Substitutions in a minibinder against restriction endonuclease subunit S

The target was restriction endonuclease subunit S from Bacteroidales.

Target sequence: MKSDWKHSGVPFYRAREIAKLSIYGLVDNELYISEEHYNSLKEKFPVPKASDIMISAVGTIGKCYIVKESDKFYYKDASVLCLCNDYQINTKYIYHIMRSEYMLKQMYDNSKGTTVDTITIEKAKQYILPLPPLAEQQRIVAKIEETFSIFDGIQNSLEA

Starting binder sequence: MTYRARDVSVNLDIDRPTLTVSATLVDEDGNEKTVEEEFTLDPDSFDQVVWVRLDITGDDDDR

All structures and outcomes described here were predicted by computation rather than measured.

1. The first mutant introduced G58I into the starting binder, the initial parent sequence. Binder Gly58, in a loop, had only grazed target Ile121. The substitution was predicted to be a setback and was dropped. The isoleucine packed against Ile121, but binder Asp55 lost its backbone hydrogen bond to target Cys84. A branched side chain may have restricted a loop that relied on glycine's flexibility.

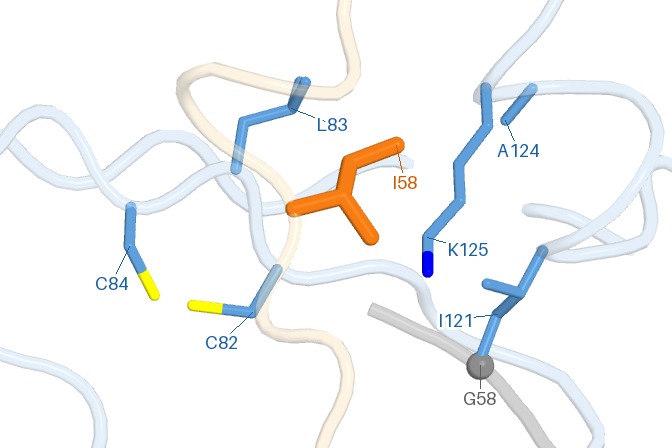
G58I near target Cys84 and Ile121, with the old binder laid onto the new pose, the old side chain gray, the new one orange and target residues blue. The close-ups each come from a single predicted structure, whose polar contacts are dashed; only those that persist from model to model count as bonds in the text.

2. In L19Y+E37Q+Q48G+V50F, the binder's strand residue Leu19 had packed against target Ile140, Lys143 and Ile144, and its Glu37 against target Thr147 and Phe151. Its loop residues Gln48 and Val50 had respectively brushed and backbone-bonded target Leu131. Predicted binding was about as strong as in the parent sequence, which was retained. The backbone bond survived, but the tyrosine packed only against Ile140 and the glutamine scarcely reached Thr147. New contacts with target His96 and Arg99 may have compensated.

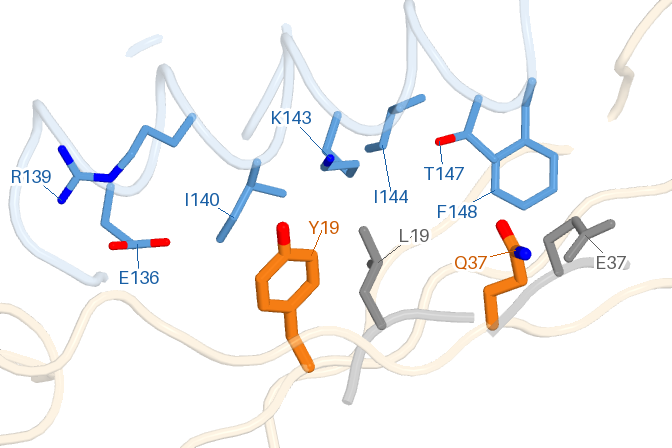
L19Y and E37Q beside target Ile140, Lys143, Ile144 and Thr147.

3. R4H+V50Y changed binder Arg4, a strand residue that grazed target Asp152, and binder Val50, the backbone partner of target Leu131. Judged against the parent sequence, it conferred essentially no change in predicted binding and was not kept. The histidine made no lasting contact, while the tyrosine preserved the backbone bond, which probably depended little on the side chain.

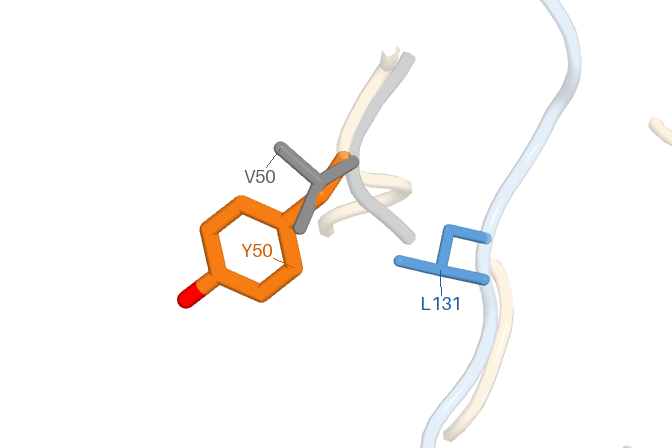
V50Y beside target Leu131.

4. F39W+L54A altered binder Phe39, on a strand against target Lys143 and Thr147, and binder Leu54, in a loop against target Leu83, Met98 and Leu129. The pair was predicted to be a severe setback and was discarded. The mutant could not be placed reliably on the target. Alanine may have left a hydrophobic cavity, or tryptophan may have crowded the target helix, but neither was tested alone.

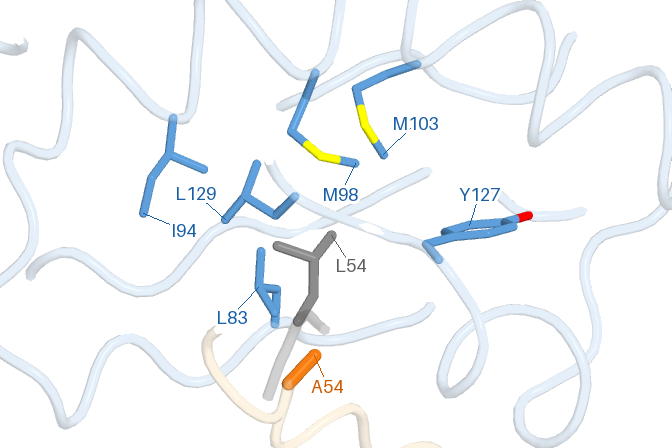
L54A with target Leu83, Met98 and Leu129.

5. L12F+I56R replaced binder Leu12, on a strand against target Ile97, and binder Ile56, in a loop against target Leu81, Leu83 and Ala124. Modelled binding was far weaker than in the parent sequence, and the mutant was rejected. No dependable bound arrangement emerged. A charge among nonpolar side chains or an oversized ring at position 12 could each have been responsible.

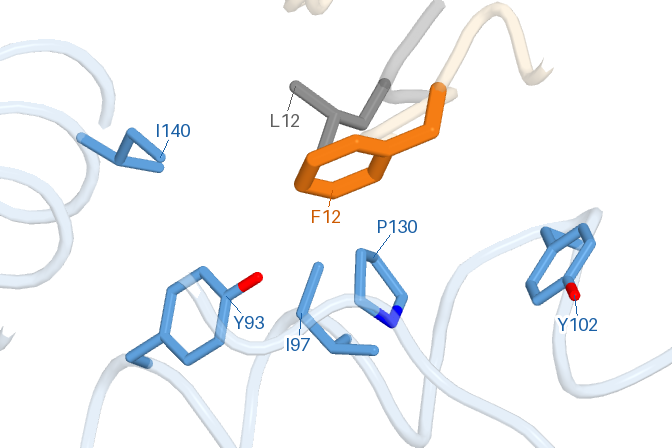
L12F with target Tyr93, Ile97 and Ile140.

6. L19F alone enlarged the binder leucine that touched target Ile140, Lys143 and Ile144. Relative to the parent sequence, it diminished predicted binding and was dropped. The ring kept Ile140 but exchanged the others for target Tyr93 and Ile97, and binder Val8 lost its backbone bond to target Arg99. Tyrosine had also lost Lys143 and Ile144, suggesting that leucine fitted this helix better than either ring, although the tyrosine mutant as a whole had broken even.

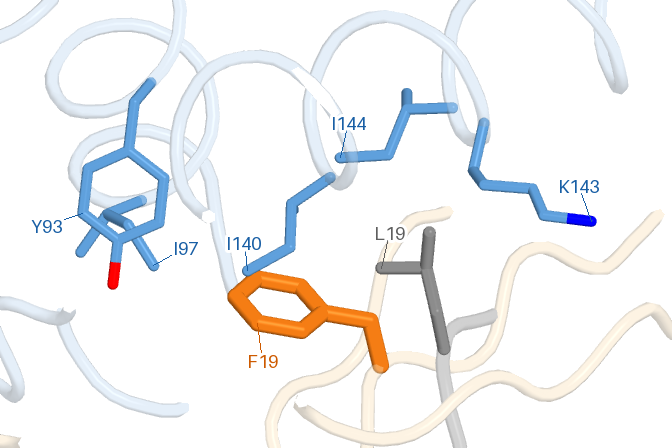
L19F among target Tyr93, Ile97, Ile140, Lys143 and Ile144.

7. V8K+N11E changed binder Val8, a loop residue that packed against target Phe148 and backbone-bonded target Arg99, and binder Asn11, a strand residue that grazed target Glu101. The pair was predicted to be an improvement, and this mutant became the parent sequence. The lysine kept the Phe148 packing and formed a salt bridge with target Asp152, while binder Val10 also reached Phe148. Lysine's hydrocarbon stem and charged tip plausibly outweighed repulsion between the new glutamate and Glu101, though the substitutions were not separated.

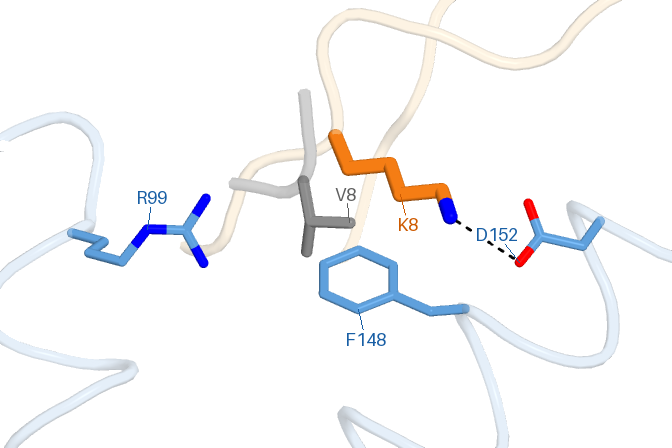
V8K with target Arg99, Phe148 and Asp152.

8. In V10A+F39Y+Q48E+V50E, the binder's strand residue Val10 had packed against target Ile144 and Phe148 and backbone-bonded target Glu101. Binder Phe39 had rested on target Lys143 and Thr147, and binder Gln48 and Val50 had adjoined target Leu131. Predicted binding was stronger than in the parent sequence, and all four substitutions were carried forward. The alanine retained only Ile144, but the tyrosine added a hydrogen bond to Thr147, and binder Glu11 gained contacts with target Ser100 and Glu101. Binder Glu50 kept the Leu131 backbone bond, while Glu48 made no stable contact. The hydroxyl may have helped, but no substitution could be credited individually.

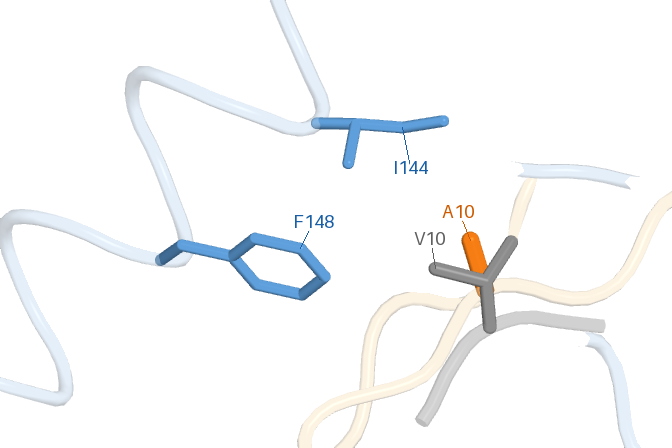
V10A beside target Ile144 and Phe148.

9. F46M replaced a binder loop ring that lay against target Pro132 and Glu136. It conferred no appreciable change in predicted binding, so the parent sequence stood. Methionine touched the same residues, suggesting that aromatic character was unnecessary here.

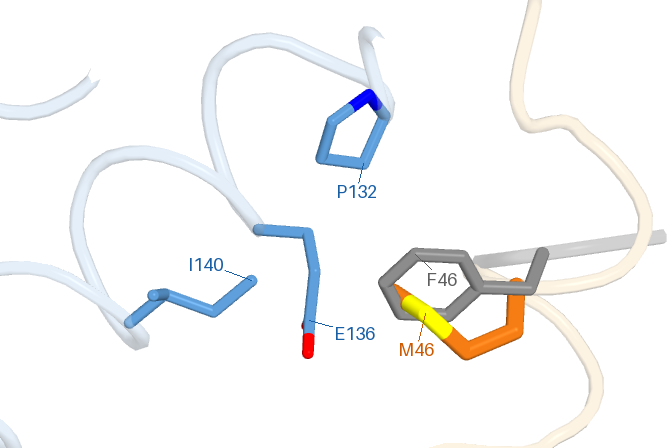
F46M with target Pro132, Glu136 and Ile140.

10. In S9L+L12A+L25F+R63M, the binder's strand residues Ser9 and Leu25 had only skimmed the target, while its Leu12 packed against target Tyr93 and Ile97. Its terminal Arg63 had touched target Phe45 and Asp77 and hydrogen-bonded target Tyr74. The combination was predicted to be a large setback and was discarded. The modelled complex was too uncertain to assign contacts. Both mutants that replaced Leu12 fared badly, hinting that its size mattered, although each carried other substitutions.

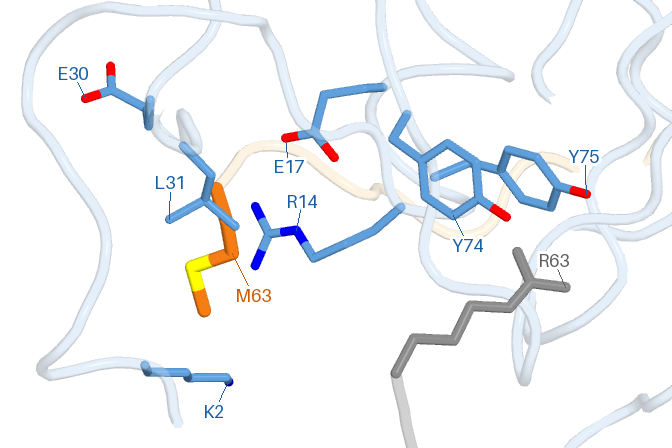
R63M, with the mutant laid onto the earlier design's pose, near target Arg14, Glu17, Tyr74 and Tyr75.

11. In A10I+E11A+D42A+D55N, binder Ala10 had touched target Ile144, and binder Glu11 had packed against target Ser100 and hydrogen-bonded the backbone of target Glu101 and Tyr102. The binder's loop residues Asp42 and Asp55 had backbone-bonded target Glu136 and Cys84, respectively. Computed binding was weaker than in the parent sequence, which was retained. The isoleucine gained packing and a backbone bond to Glu101, and the asparagine held Cys84, but both alanines lost their predecessors' hydrogen bonds. Those losses may have outweighed any relief from removing acidic groups near target acids.

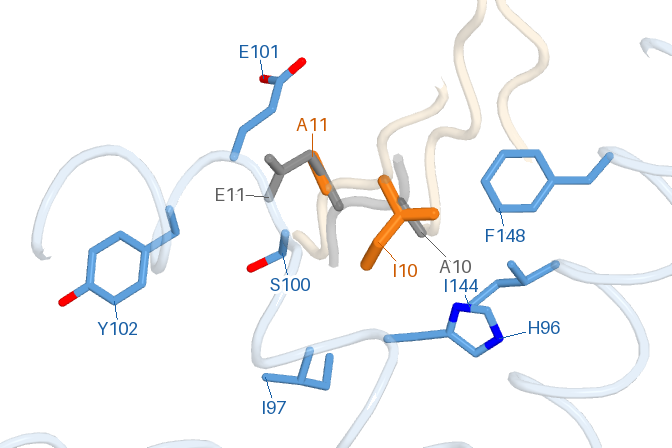
A10I and E11A with target Ser100, Glu101, Tyr102, Ile144 and Phe148.

12. S45V+G58K changed the binder's loop residues Ser45, against target Glu136, and Gly58, just within reach of target Ile121. Judged against the parent sequence, it reduced predicted binding and was dropped. The valine added packing against target Pro133, but the lysine merely brushed target Lys125. Binder Asp42 lost its bond to Glu136, and binder Asp55 its packing against target Cys84. G58I had also disturbed Asp55, making the loss of glycine a plausible cause.

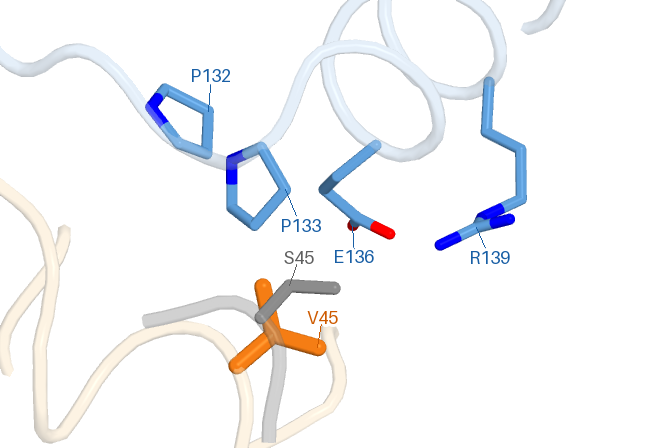
S45V with target Pro132, Pro133, Glu136 and Arg139.

13. F46V shortened the binder side chain that rested on target Pro132 and Glu136. It was predicted to be a wash and was not kept. Valine made no persistent contact, but binder Ser45 gained a hydrogen bond to target Arg139 and binder Leu12 reached target Ile140. Together with F46M, this suggested that the ring's contribution was small or readily replaced.

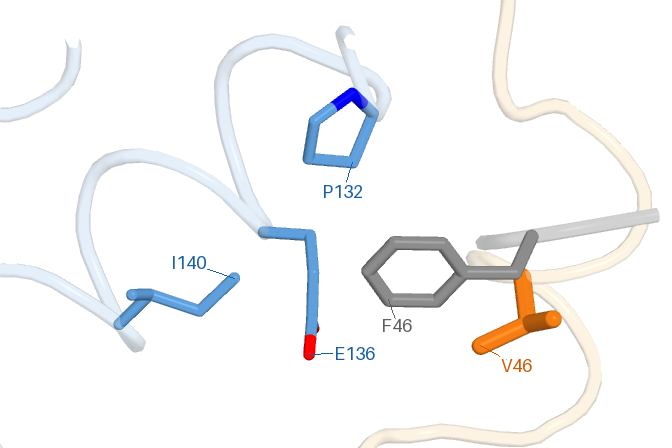
F46V with target Pro132, Glu136 and Ile140.

14. D61V replaced binder Asp61, a residue in the terminal loop that grazed target Asp77. Expected binding was about as strong as in the parent sequence, which stayed in place. Valine packed against Asp77, but binder Arg63 lost contacts with target Phe45, Tyr74 and Asp77, so the effects may have cancelled.

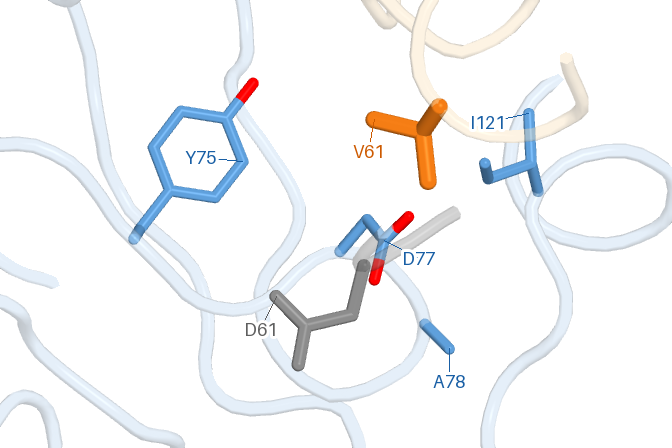
D61V, with the old binder laid onto the new pose, near target Tyr75, Asp77, Ala78 and Ile121.

15. D61E lengthened the same binder aspartate near target Asp77 while preserving its charge. It conferred improved predicted binding and entered the parent sequence. The glutamate had no consistent target contact to explain this. Elsewhere, binder Thr57 and Gly58 gained hydrogen bonds to target Cys82 and Lys125, respectively, and binder Phe46 regained target Ile140, while binder Arg63 lost contacts with target Phe45 and Tyr74. The benefit may have come indirectly from a rearranged tail.

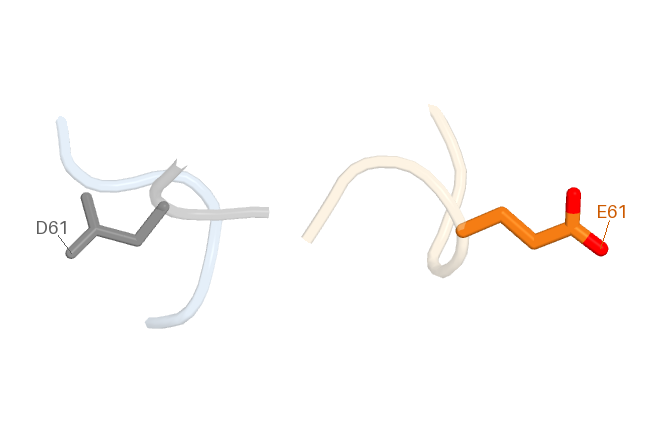
D61E, with the old binder laid onto the new pose and no target residue near enough to draw.

16. R53N changed binder Arg53, a strand residue that skimmed the target from Lys125 to Ile128. The prediction was a wash, and the parent sequence was retained. Asparagine hydrogen-bonded the backbone of target Lys125 and Gln126, perhaps only replacing bonds otherwise made with water.

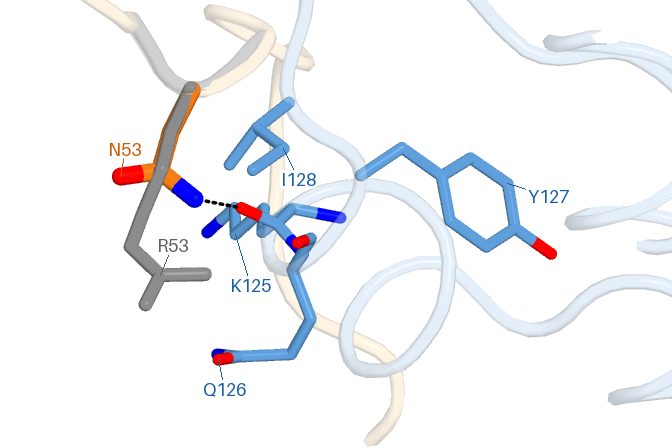
R53N alongside target Lys125, Gln126, Tyr127 and Ile128.

17. D62I replaced binder Asp62, a tail residue in marginal contact with target Asp77. Modelled binding roughly matched that of the parent sequence, and the substitution was left out. Isoleucine found no lasting partner, and binder Arg63 lost a hydrogen bond to the backbone of target Ala78. The position was probably too peripheral to reward a hydrophobic side chain.

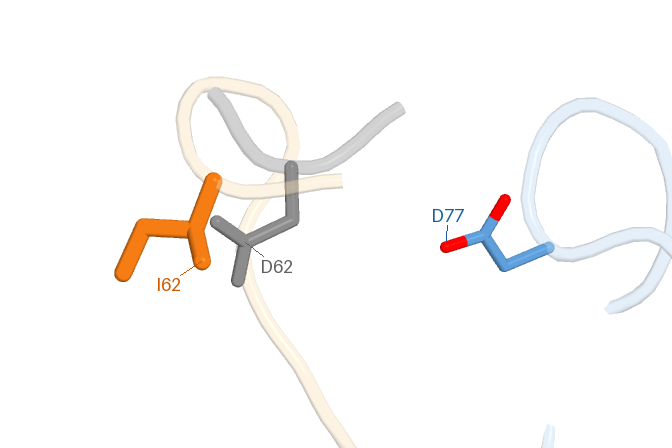
D62I near target Asp77.

18. L25N put a polar group in place of binder Leu25, which by then packed against target Ile154. It conferred no evident change in predicted binding and was not adopted. Asparagine packed against target Ile154 and Leu158 and hydrogen-bonded target Gln155 and the backbone of target Phe151, while binder Asp42 lost its bond to target Glu136. That loss and the cost of shedding water may have offset the gains.

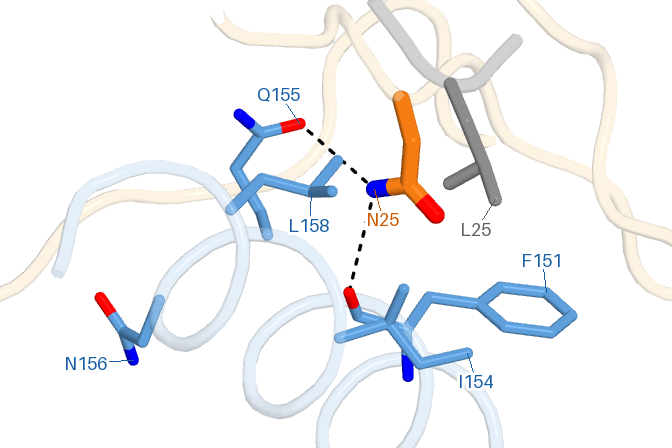
L25N with target Phe151, Ile154, Gln155 and Leu158.

The best design was mutant 15, which carried V8K+V10A+N11E+F39Y+Q48E+V50E+D61E and was predicted to bind far better than the starting binder.

Final binder sequence: MTYRARDKSAELDIDRPTLTVSATLVDEDGNEKTVEEEYTLDPDSFDEVEWVRLDITGDDEDR

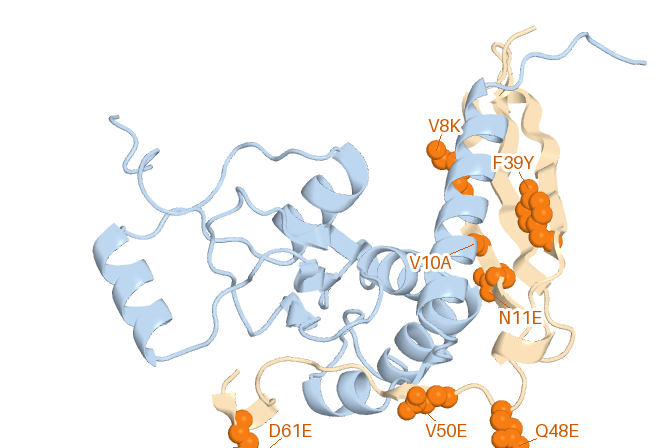
The whole final complex, with the target pale blue, the binder pale orange and side chains that differ from the start as orange spheres.

The predictions favored a binder that covered the target helix from Ile140 to Phe151 with nonpolar side chains, notably Leu19 and Val21. Nearby, binder Leu12 met target Tyr93 and Ile97, while binder Leu54 and Ile56 supplied aliphatic packing around target Leu83. Binder positions 50, 52, 54, 55 and 57 paired with the target backbone, and position 50 accepted varied side chains.

Polar groups appeared useful around this core, although they arrived in combinations: binder Lys8 against target Asp152, binder Tyr39 against target Thr147, and binder Glu11 against the backbone of target Glu101. In the binder's tail, the predictions favored glycine at 58 and glutamate at 61, whereas positions 46, 53 and 62 were indifferent to the substitutions tried. They disfavored phenylalanine at 19 and, most strongly, the combinations that resized Leu12, shortened Leu54 or placed a charge at position 56.